The target is a 4'-phosphopantetheinyl transferase superfamily protein from Myxococcota.

Target sequence: MSLAGVGGLGLDVVGLSRFERLLARSPAFAERYFTPQERHRCRAAARPSDAFATTFAVKEAWLKALGVGVLDGIALEELDVVLDRHHATIHTAGGAAARQGARVSMAAWARDHERAWAVVVLV

Starting antibody Fv, with heavy (HC) and light (LC) chains each numbered sequentially: VH: EVQLVESGAEVKKPGSSVKVSCKASGGTYRYYDDTWVRQAPGQGLEWVGGFITELGEANYAQKFQGRVTITADESTSTAYMELTSLTSEDTAVYYCARELDNADTSEVPWGQGTLVTVSS VL: DIQLTQSPSSLSASVGDRVTITCQASQDIYKTLNWYQQKPGKAPNLLIYDADRLQTGVPSRFRGSGSGTDFTFTISSLQPEDIATYYCQQDLKYPDTFGQGTRLEIK

Computed backbone of the complex, before any changes:
Amino acid sequence: MSLAGVGGLGLDVVGLSRFERLLARSPAFAERYFTPQERHRCRAAARPSDAFATTFAVKEAWLKALGVGVLDGIALEELDVVLDRHHATIHTAGGAAARQGARVSMAAWARDHERAWAVVVLV
Amino acid sequence: EVQLVESGAEVKKPGSSVKVSCKASGGTYRYYDDTWVRQAPGQGLEWVGGFITELGEANYAQKFQGRVTITADESTSTAYMELTSLTSEDTAVYYCARELDNADTSEVPWGQGTLVTVSS
Amino acid sequence: DIQLTQSPSSLSASVGDRVTITCQASQDIYKTLNWYQQKPGKAPNLLIYDADRLQTGVPSRFRGSGSGTDFTFTISSLQPEDIATYYCQQDLKYPDTFGQGTRLEIK
Repeated sequence: MSLAGVGGLGLDVVGLSRFERLLARSPAFAERYFTPQERHRCRAAARPSDAFATTFAVKEAWLKALGVGVLDGIALEELDVVLDRHHATIHTAGGAAARQGARVSMAAWARDHERAWAVVVLV
Repeated sequence: EVQLVESGAEVKKPGSSVKVSCKASGGTYRYYDDTWVRQAPGQGLEWVGGFITELGEANYAQKFQGRVTITADESTSTAYMELTSLTSEDTAVYYCARELDNADTSEVPWGQGTLVTVSS
Repeated sequence: DIQLTQSPSSLSASVGDRVTITCQASQDIYKTLNWYQQKPGKAPNLLIYDADRLQTGVPSRFRGSGSGTDFTFTISSLQPEDIATYYCQQDLKYPDTFGQGTRLEIK
């Protein structure tokens, strides 16, 4: 299939049990990799750690769509992800916005009791 | 399908150091948590420390603080636990384990254990 | 530090018996409790994670339950190969901690 206009594609999966423990073991992790608005929304969710894990999977999928890694951690603070049913909206700022350029992100996610999955397409 | 193979048994003198390796093979993953546990002869399991790749940081049990260093070399897929200023009380089998970021349901693999004997 | 207390410290049972081991945490750990089996000379083997989830390949005679501070591990029908020491472990907060272990023997 030809995807005319696609400027990037990224997929990610995050284990929920491990991510819950990561958040509990390192309070600084949430401060480092999530915006204040994301933390607020995730903490208000029915299952906060699952919301955090899903948000992180979307951020990682965005990085993969651009061909960069999480070791560039600066980019993650410049992404604000809003989850909605099975889709997500990714707001970019600073260097992340510059790297995405004129492209528009489209994101989707799914979750079961073990994992969160995310896909990001840049068009 | 990740397998962990630890380095061979070691006999050490008091006051020396040991560095146990744990080589991972197989699997597809980006991040992981390494855990190091030891067991002295006839004793229970004791957590030595762990390493979280997303933070690039290690955490150690208080009794080992200042004597232990846990690291990972991604180019060789090998984790290391180095323990310094050894005493006979450090005689134990040292185990490594690795939990993967993608929640592979079969996968908290353990190494086979490395016996470290410290004798005067 | 979160302390884990196992009961009993040891027990003997016959093949086919129901075996129950308990683990009590010093503070709320939700469902973040694992059960390990260790046979002499072998690495610990994870049987149950998150209090009640069976690890892949573990026989269904093994079962875990509980949440908060009180946890139970059960073998519904003891088999000869189940001779081992069993440990509970929490990995919610550093330092990870283990129960003192329960030595299980066959009569």

Nothing here is measured in an experiment: all structures and binding effects are computational predictions.

The first candidate combines HC E99→D, HC A103→H and LC L92→E, and is predicted to bind the target far worse than the starting design, our initial template. In the template, E99 forms a salt bridge with target R21, A103 rests against target R115, and L92 touches target A24. The candidate has no reliable pose, so we cannot tell whether the shorter acid, the larger ring or the new charge is responsible.

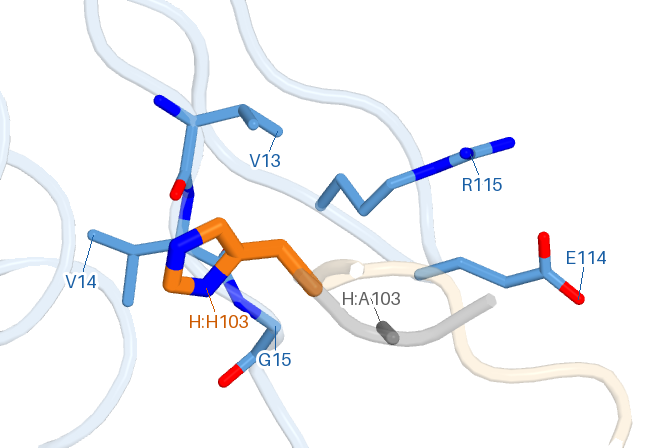
HC A103→H laid onto the template's pose near target V13, E114 and R115, with the old side chain gray, the new one orange and target residues blue. Dashes in these pictures mark polar contacts in a single prediction; only those that persist from model to model count as bonds in the text.

With HC R30→Y and LC Y94→N, the binder is presumably far inferior to the template. R30 pairs with target E60, and Y94 lies against target R25. Tyrosine cannot supply that positive charge, and asparagine offers little packing surface. Either loss could matter, but the new pose is too uncertain to say.

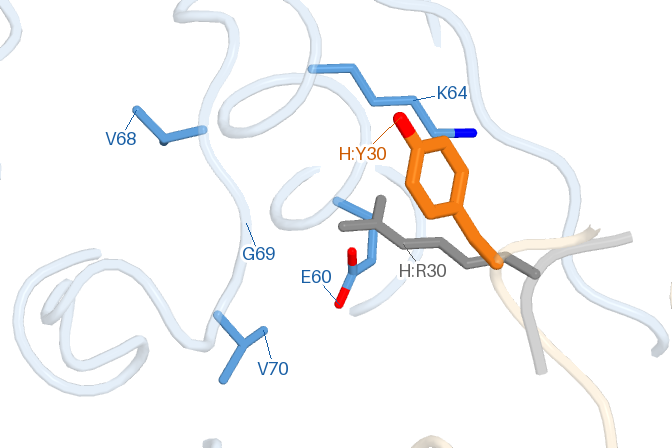
HC R30→Y with target E60, K64, G69 and V70.

LC D96→S brings a predicted gain in affinity. The aspartate's salt bridge to target R25 disappears and serine makes no lasting contact, but LC D91 picks up a bridge to the same arginine. With HC D33 also nearby, the site may have had more acids than it needed. This candidate becomes the template.

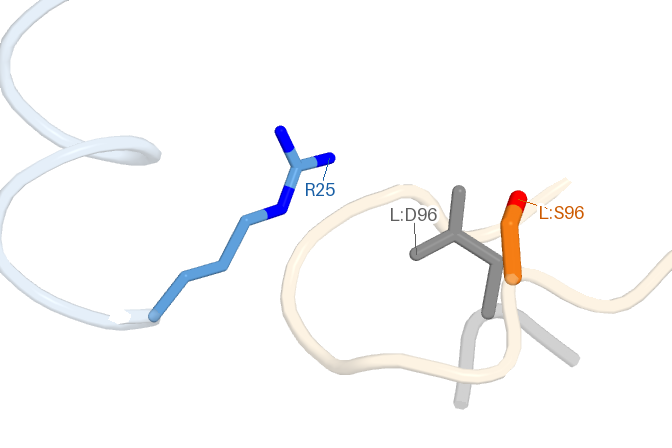
LC D96→S beside target R25.

As a result of LC T32→S, predicted affinity drops sharply. Threonine sits against target R21, while serine, one methyl group smaller, only grazes it. Heavy-chain contacts with target G15, R18 and L22 also vanish, suggesting that in this template the small change shifts the wider interface.

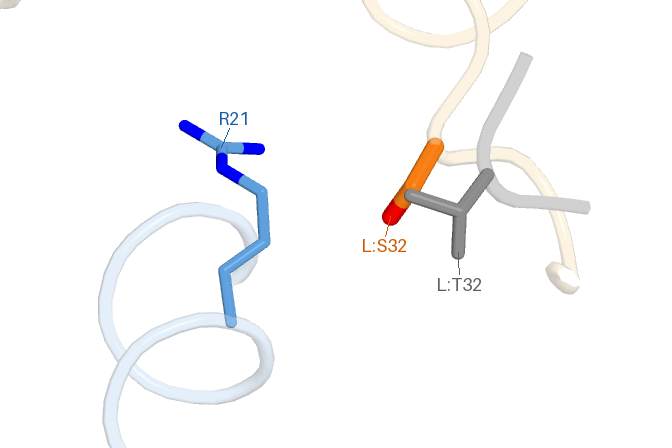
LC T32→S beside target R21.

Introduced together, HC S106→Y and LC S96→L are a large setback for predicted binding. Neither serine has a steady contact with the target, and both give way to much bulkier side chains. Crowding is conceivable, but there is no dependable pose in which to check.

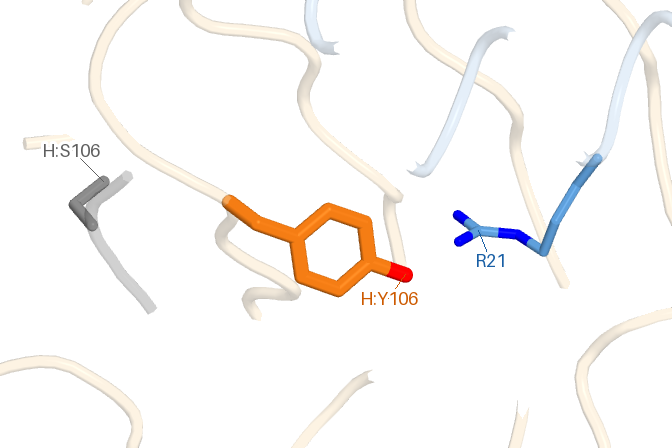
HC S106→Y laid onto the template's pose near target R21.

Combining HC S106→Y with LC Y30→H and LC T32→S hinders modelled binding. H30 adds a hydrogen bond to target E20, and LC D50 gains a salt bridge to target R21, which Y106 and S32 only brush. Meanwhile HC L55 trades its contacts with target L22 and S26 for one with target Y33. The new contacts evidently do not compensate, and the template stays.

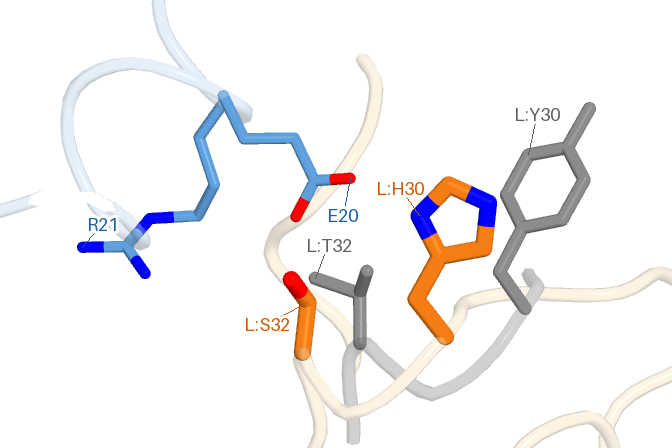
LC T32→S and LC Y30→H with target E20 and R21.

HC T53→Q on its own is expected to make the binder much worse. The threonine scarcely reaches target R18, and the glutamine version cannot be placed with confidence. The contacts do not explain so large an effect.

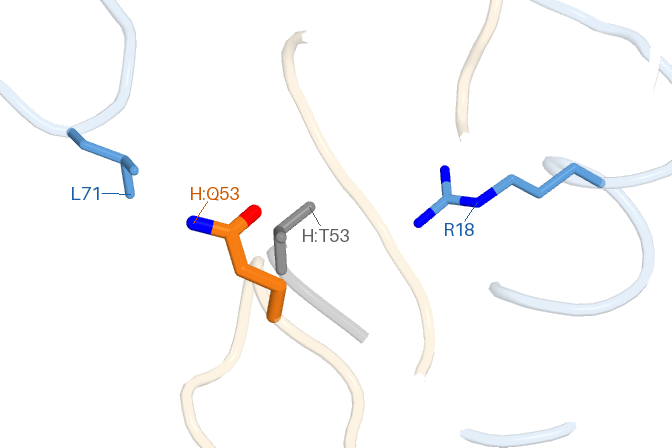
HC T53→Q near target R18 and L71.

HC E54→L presumably leaves the binder weaker than the template. Glutamate forms a salt bridge with target R18 and leans on target L22 and F29. Leucine keeps the F29 contact and makes a backbone hydrogen bond to target Y33, but loses the other two. It seems to give up the charge pair without gaining enough nonpolar contact in return.

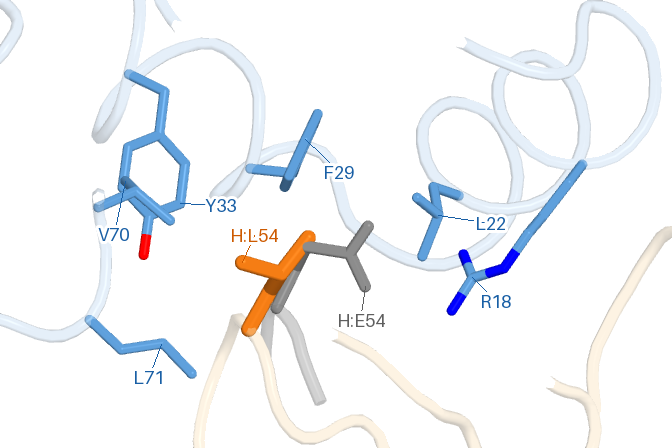
HC E54→L among target R18, L22, F29 and Y33.

The trio of HC N102→T, LC T32→S and LC D91→N signals a large loss of predicted affinity. Position 102 lets go of target V13, while S32 still packs against target R21. N91 hydrogen-bonds to target R25 but, being neutral, forfeits the aspartate's salt bridges to both arginines. That is a plausible cost, though the other replacements may share the blame.

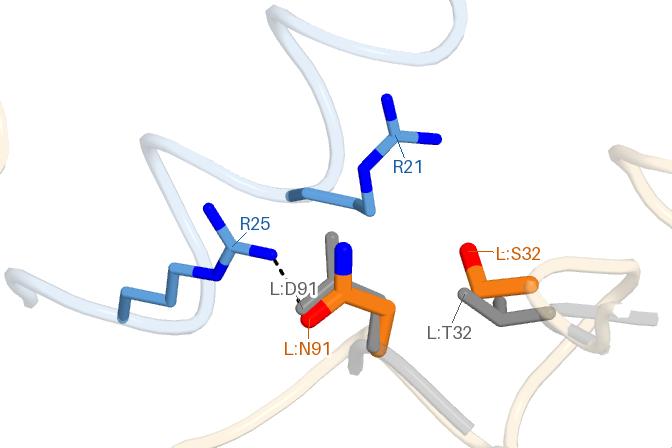
LC D91→N and LC T32→S with target R21 and R25.

With HC T53→Q and HC L55→V together, computed affinity roughly holds. Q53 has no steady target contact, and the shorter valine keeps target F29 while releasing target L22 and S26. The contacts do not reveal why glutamine is tolerated here when it was so costly alone. The template is unchanged.

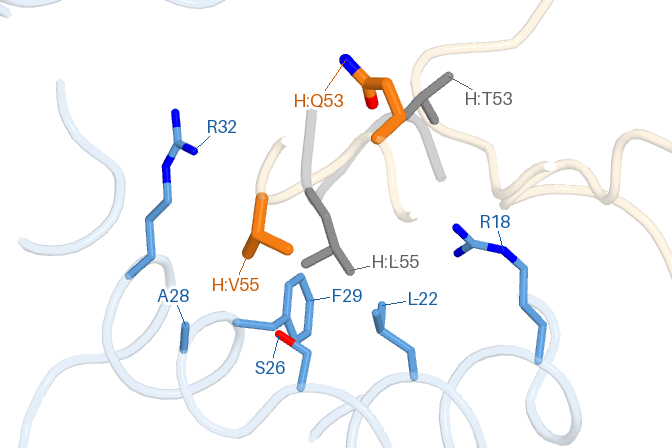
HC L55→V and HC T53→Q near target R18, L22, S26 and F29.

HC E54→M, HC L55→V and LC Y30→H are jointly a predicted improvement. Methionine gives up the salt bridge to target R18 but lies against three target aromatics, F29, Y33 and F56, with a backbone hydrogen bond to Y33. Its long, flexible side chain appears to reach more of this patch than leucine did.

V55 stays on target F29, H30 hydrogen-bonds to target E20 where tyrosine had no steady contact, and HC E57 gains a hydrogen bond to target S26. The credit cannot be divided from this candidate alone, and all three replacements enter the template.

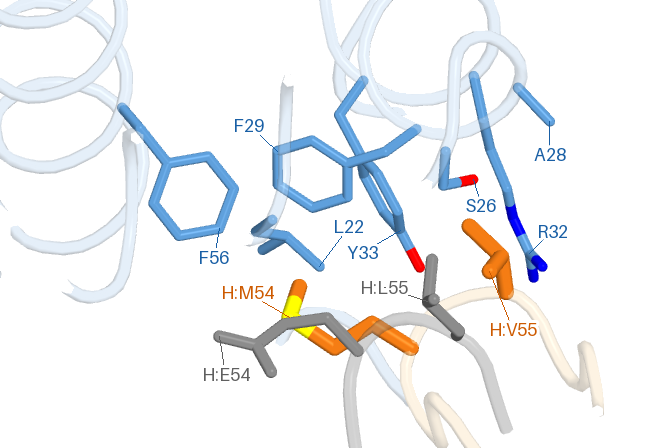
HC E54→M and HC L55→V with target L22, S26, F29, Y33 and F56.

Making the reversions HC M54→E and HC V55→L alongside LC D91→N badly hinders predicted binding. The heavy-chain pair recovers its old contacts with target R18, L22 and S26 but leaves target Y33 and F56. N91 again has no salt bridge to target R21 or R25. Both candidates with this asparagine fare poorly, which hints that the charge matters, though neither tests it alone.

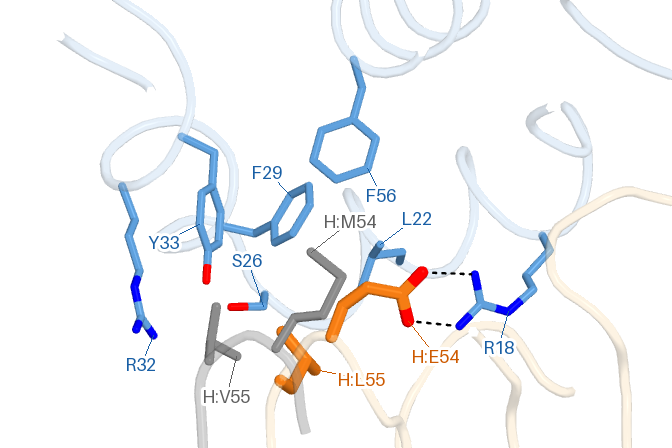
HC M54→E and HC V55→L with target R18, L22, F29, Y33 and F56.

Adding HC T53→Q and LC T32→S makes the binder bind better, according to the prediction. Q53 has no lasting target contact, and S32 only skims target E20 and R21. Around them, LC D50 gains a salt bridge to target R21 and LC D91 packs against it.

Serine may give that arginine room to settle, but the D50 bridge also appeared in poorer candidates carrying S32, so it is not the whole explanation. Each replacement was very costly alone on an earlier template, a reminder of how much context matters. Both are carried forward.

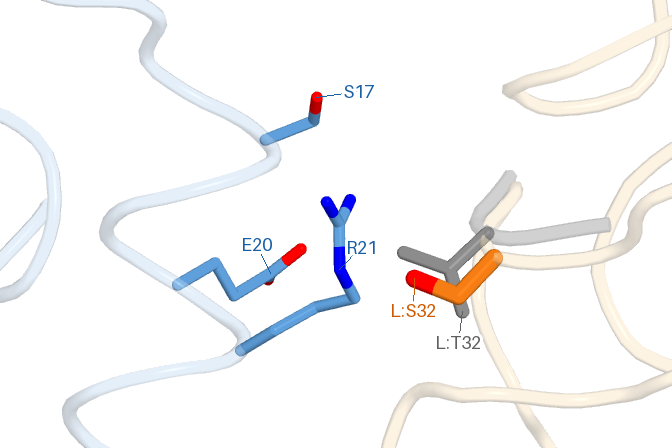
LC T32→S with target S17, E20 and R21.

With HC D33→N, HC I52→W and LC Y94→W, the binder presumably falls far below the template. N33 loses the salt bridge to target R18, although HC E99 gains bridges to target R18 and R25. W52 spreads over target L22, R25 and S26, and W94 keeps the contact with R25. The lost charge or the bulk of two tryptophans may outweigh the extra contact.

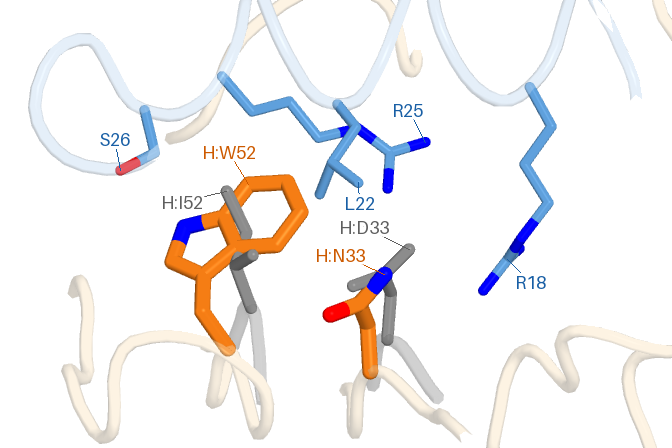
HC I52→W and HC D33→N with target R18, L22, R25 and S26.

HC R30→K registers as probably neutral for predicted affinity. Arginine bridges target D12 and E60, whereas lysine bridges only E60, and both sit near the like charge of target K64. A positive charge that reaches one of the acids seems sufficient. The template keeps its arginine.

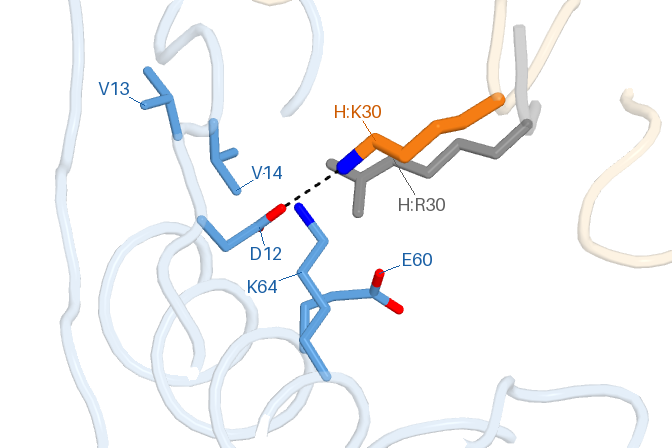
HC R30→K with target D12, E60 and K64.

When HC R30→K comes with HC I52→E, predicted affinity falls steeply. Lysine now pairs with target D12, E52 swaps packing against target R25 for a salt bridge to it, and LC L92 loses touch with target E20. Since the lysine alone made little difference, glutamate is the likely cause. As with LC D96, an extra acid beside R25 appears unwelcome even when it forms a bridge.

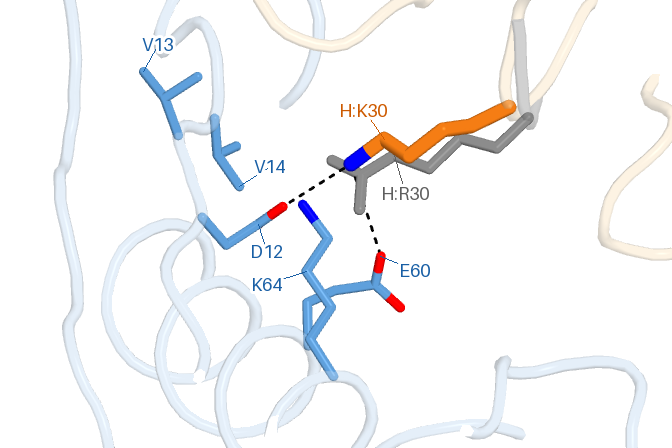
HC R30→K with target D12, V14, E60 and K64.

HC M54→E by itself is a setback for modelled binding. Glutamate restores the salt bridge to target R18 and the contact with target L22, and it keeps target F29 and the backbone hydrogen bond to target Y33. However, it no longer packs against Y33 or target F56. This single replacement shows that methionine is preferred in this template, probably because covering the aromatic patch is worth more than the charge pair.

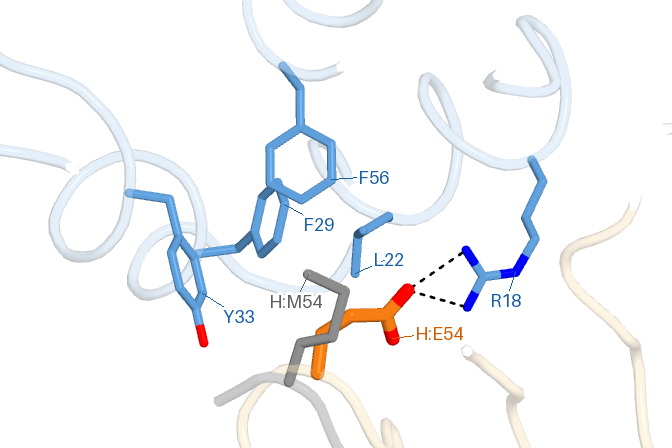
HC M54→E among target R18, L22, F29, Y33 and F56.

The best design is the current template, which carries HC T53→Q, E54→M and L55→V with LC Y30→H, T32→S and D96→S. It has a confidently modelled interface and is predicted to bind far better than the start.

Final sequence: VH: EVQLVESGAEVKKPGSSVKVSCKASGGTYRYYDDTWVRQAPGQGLEWVGGFIQMVGEANYAQKFQGRVTITADESTSTAYMELTSLTSEDTAVYYCARELDNADTSEVPWGQGTLVTVSS VL: DIQLTQSPSSLSASVGDRVTITCQASQDIHKSLNWYQQKPGKAPNLLIYDADRLQTGVPSRFRGSGSGTDFTFTISSLQPEDIATYYCQQDLKYPSTFGQGTRLEIK

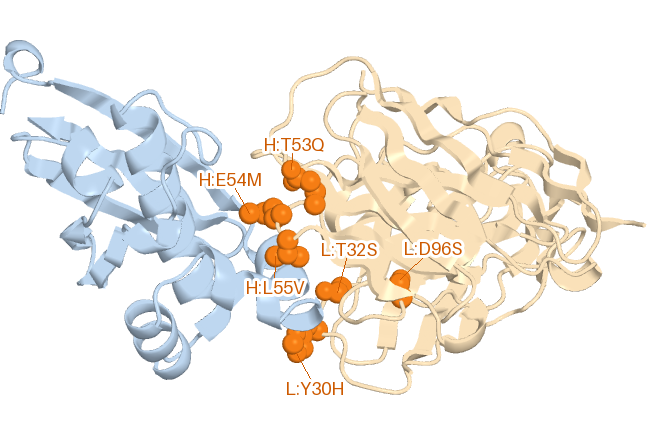
The final complex, with the target pale blue, the binder pale orange and side chains that differ from the start as orange spheres.

The predictions favor a binder that meets the target's helical arginines with a few well-placed acids: HC D33 for target R18, and HC E99, LC D50 and LC D91 for target R21. Beside target R25 they favor packing from HC I52 and LC Y94, with a small, neutral serine at LC 96. The aromatic patch of target F29, Y33 and F56 is best served by a long, flexible, nonpolar methionine at HC 54, flanked by HC V55 on F29 and HC Y31 on F56.

The target's acids call for complementary partners: arginine or lysine at HC 30 for D12 and E60, a hydrogen-bonding histidine at LC 30 for E20, and LC R53 for E114. Of these, only the choice at HC 30 is tested alone.

The predictions argue against extra acids around target R25 and against leucine or glutamate in place of HC M54. Less firmly, because the evidence comes from combinations, they discourage neutralizing HC D33 or LC D91 and adding bulk at HC 52 or LC 94 and 96. HC Q53 and LC S32 are favored only as a pair in the final setting, and should not be assumed to help elsewhere.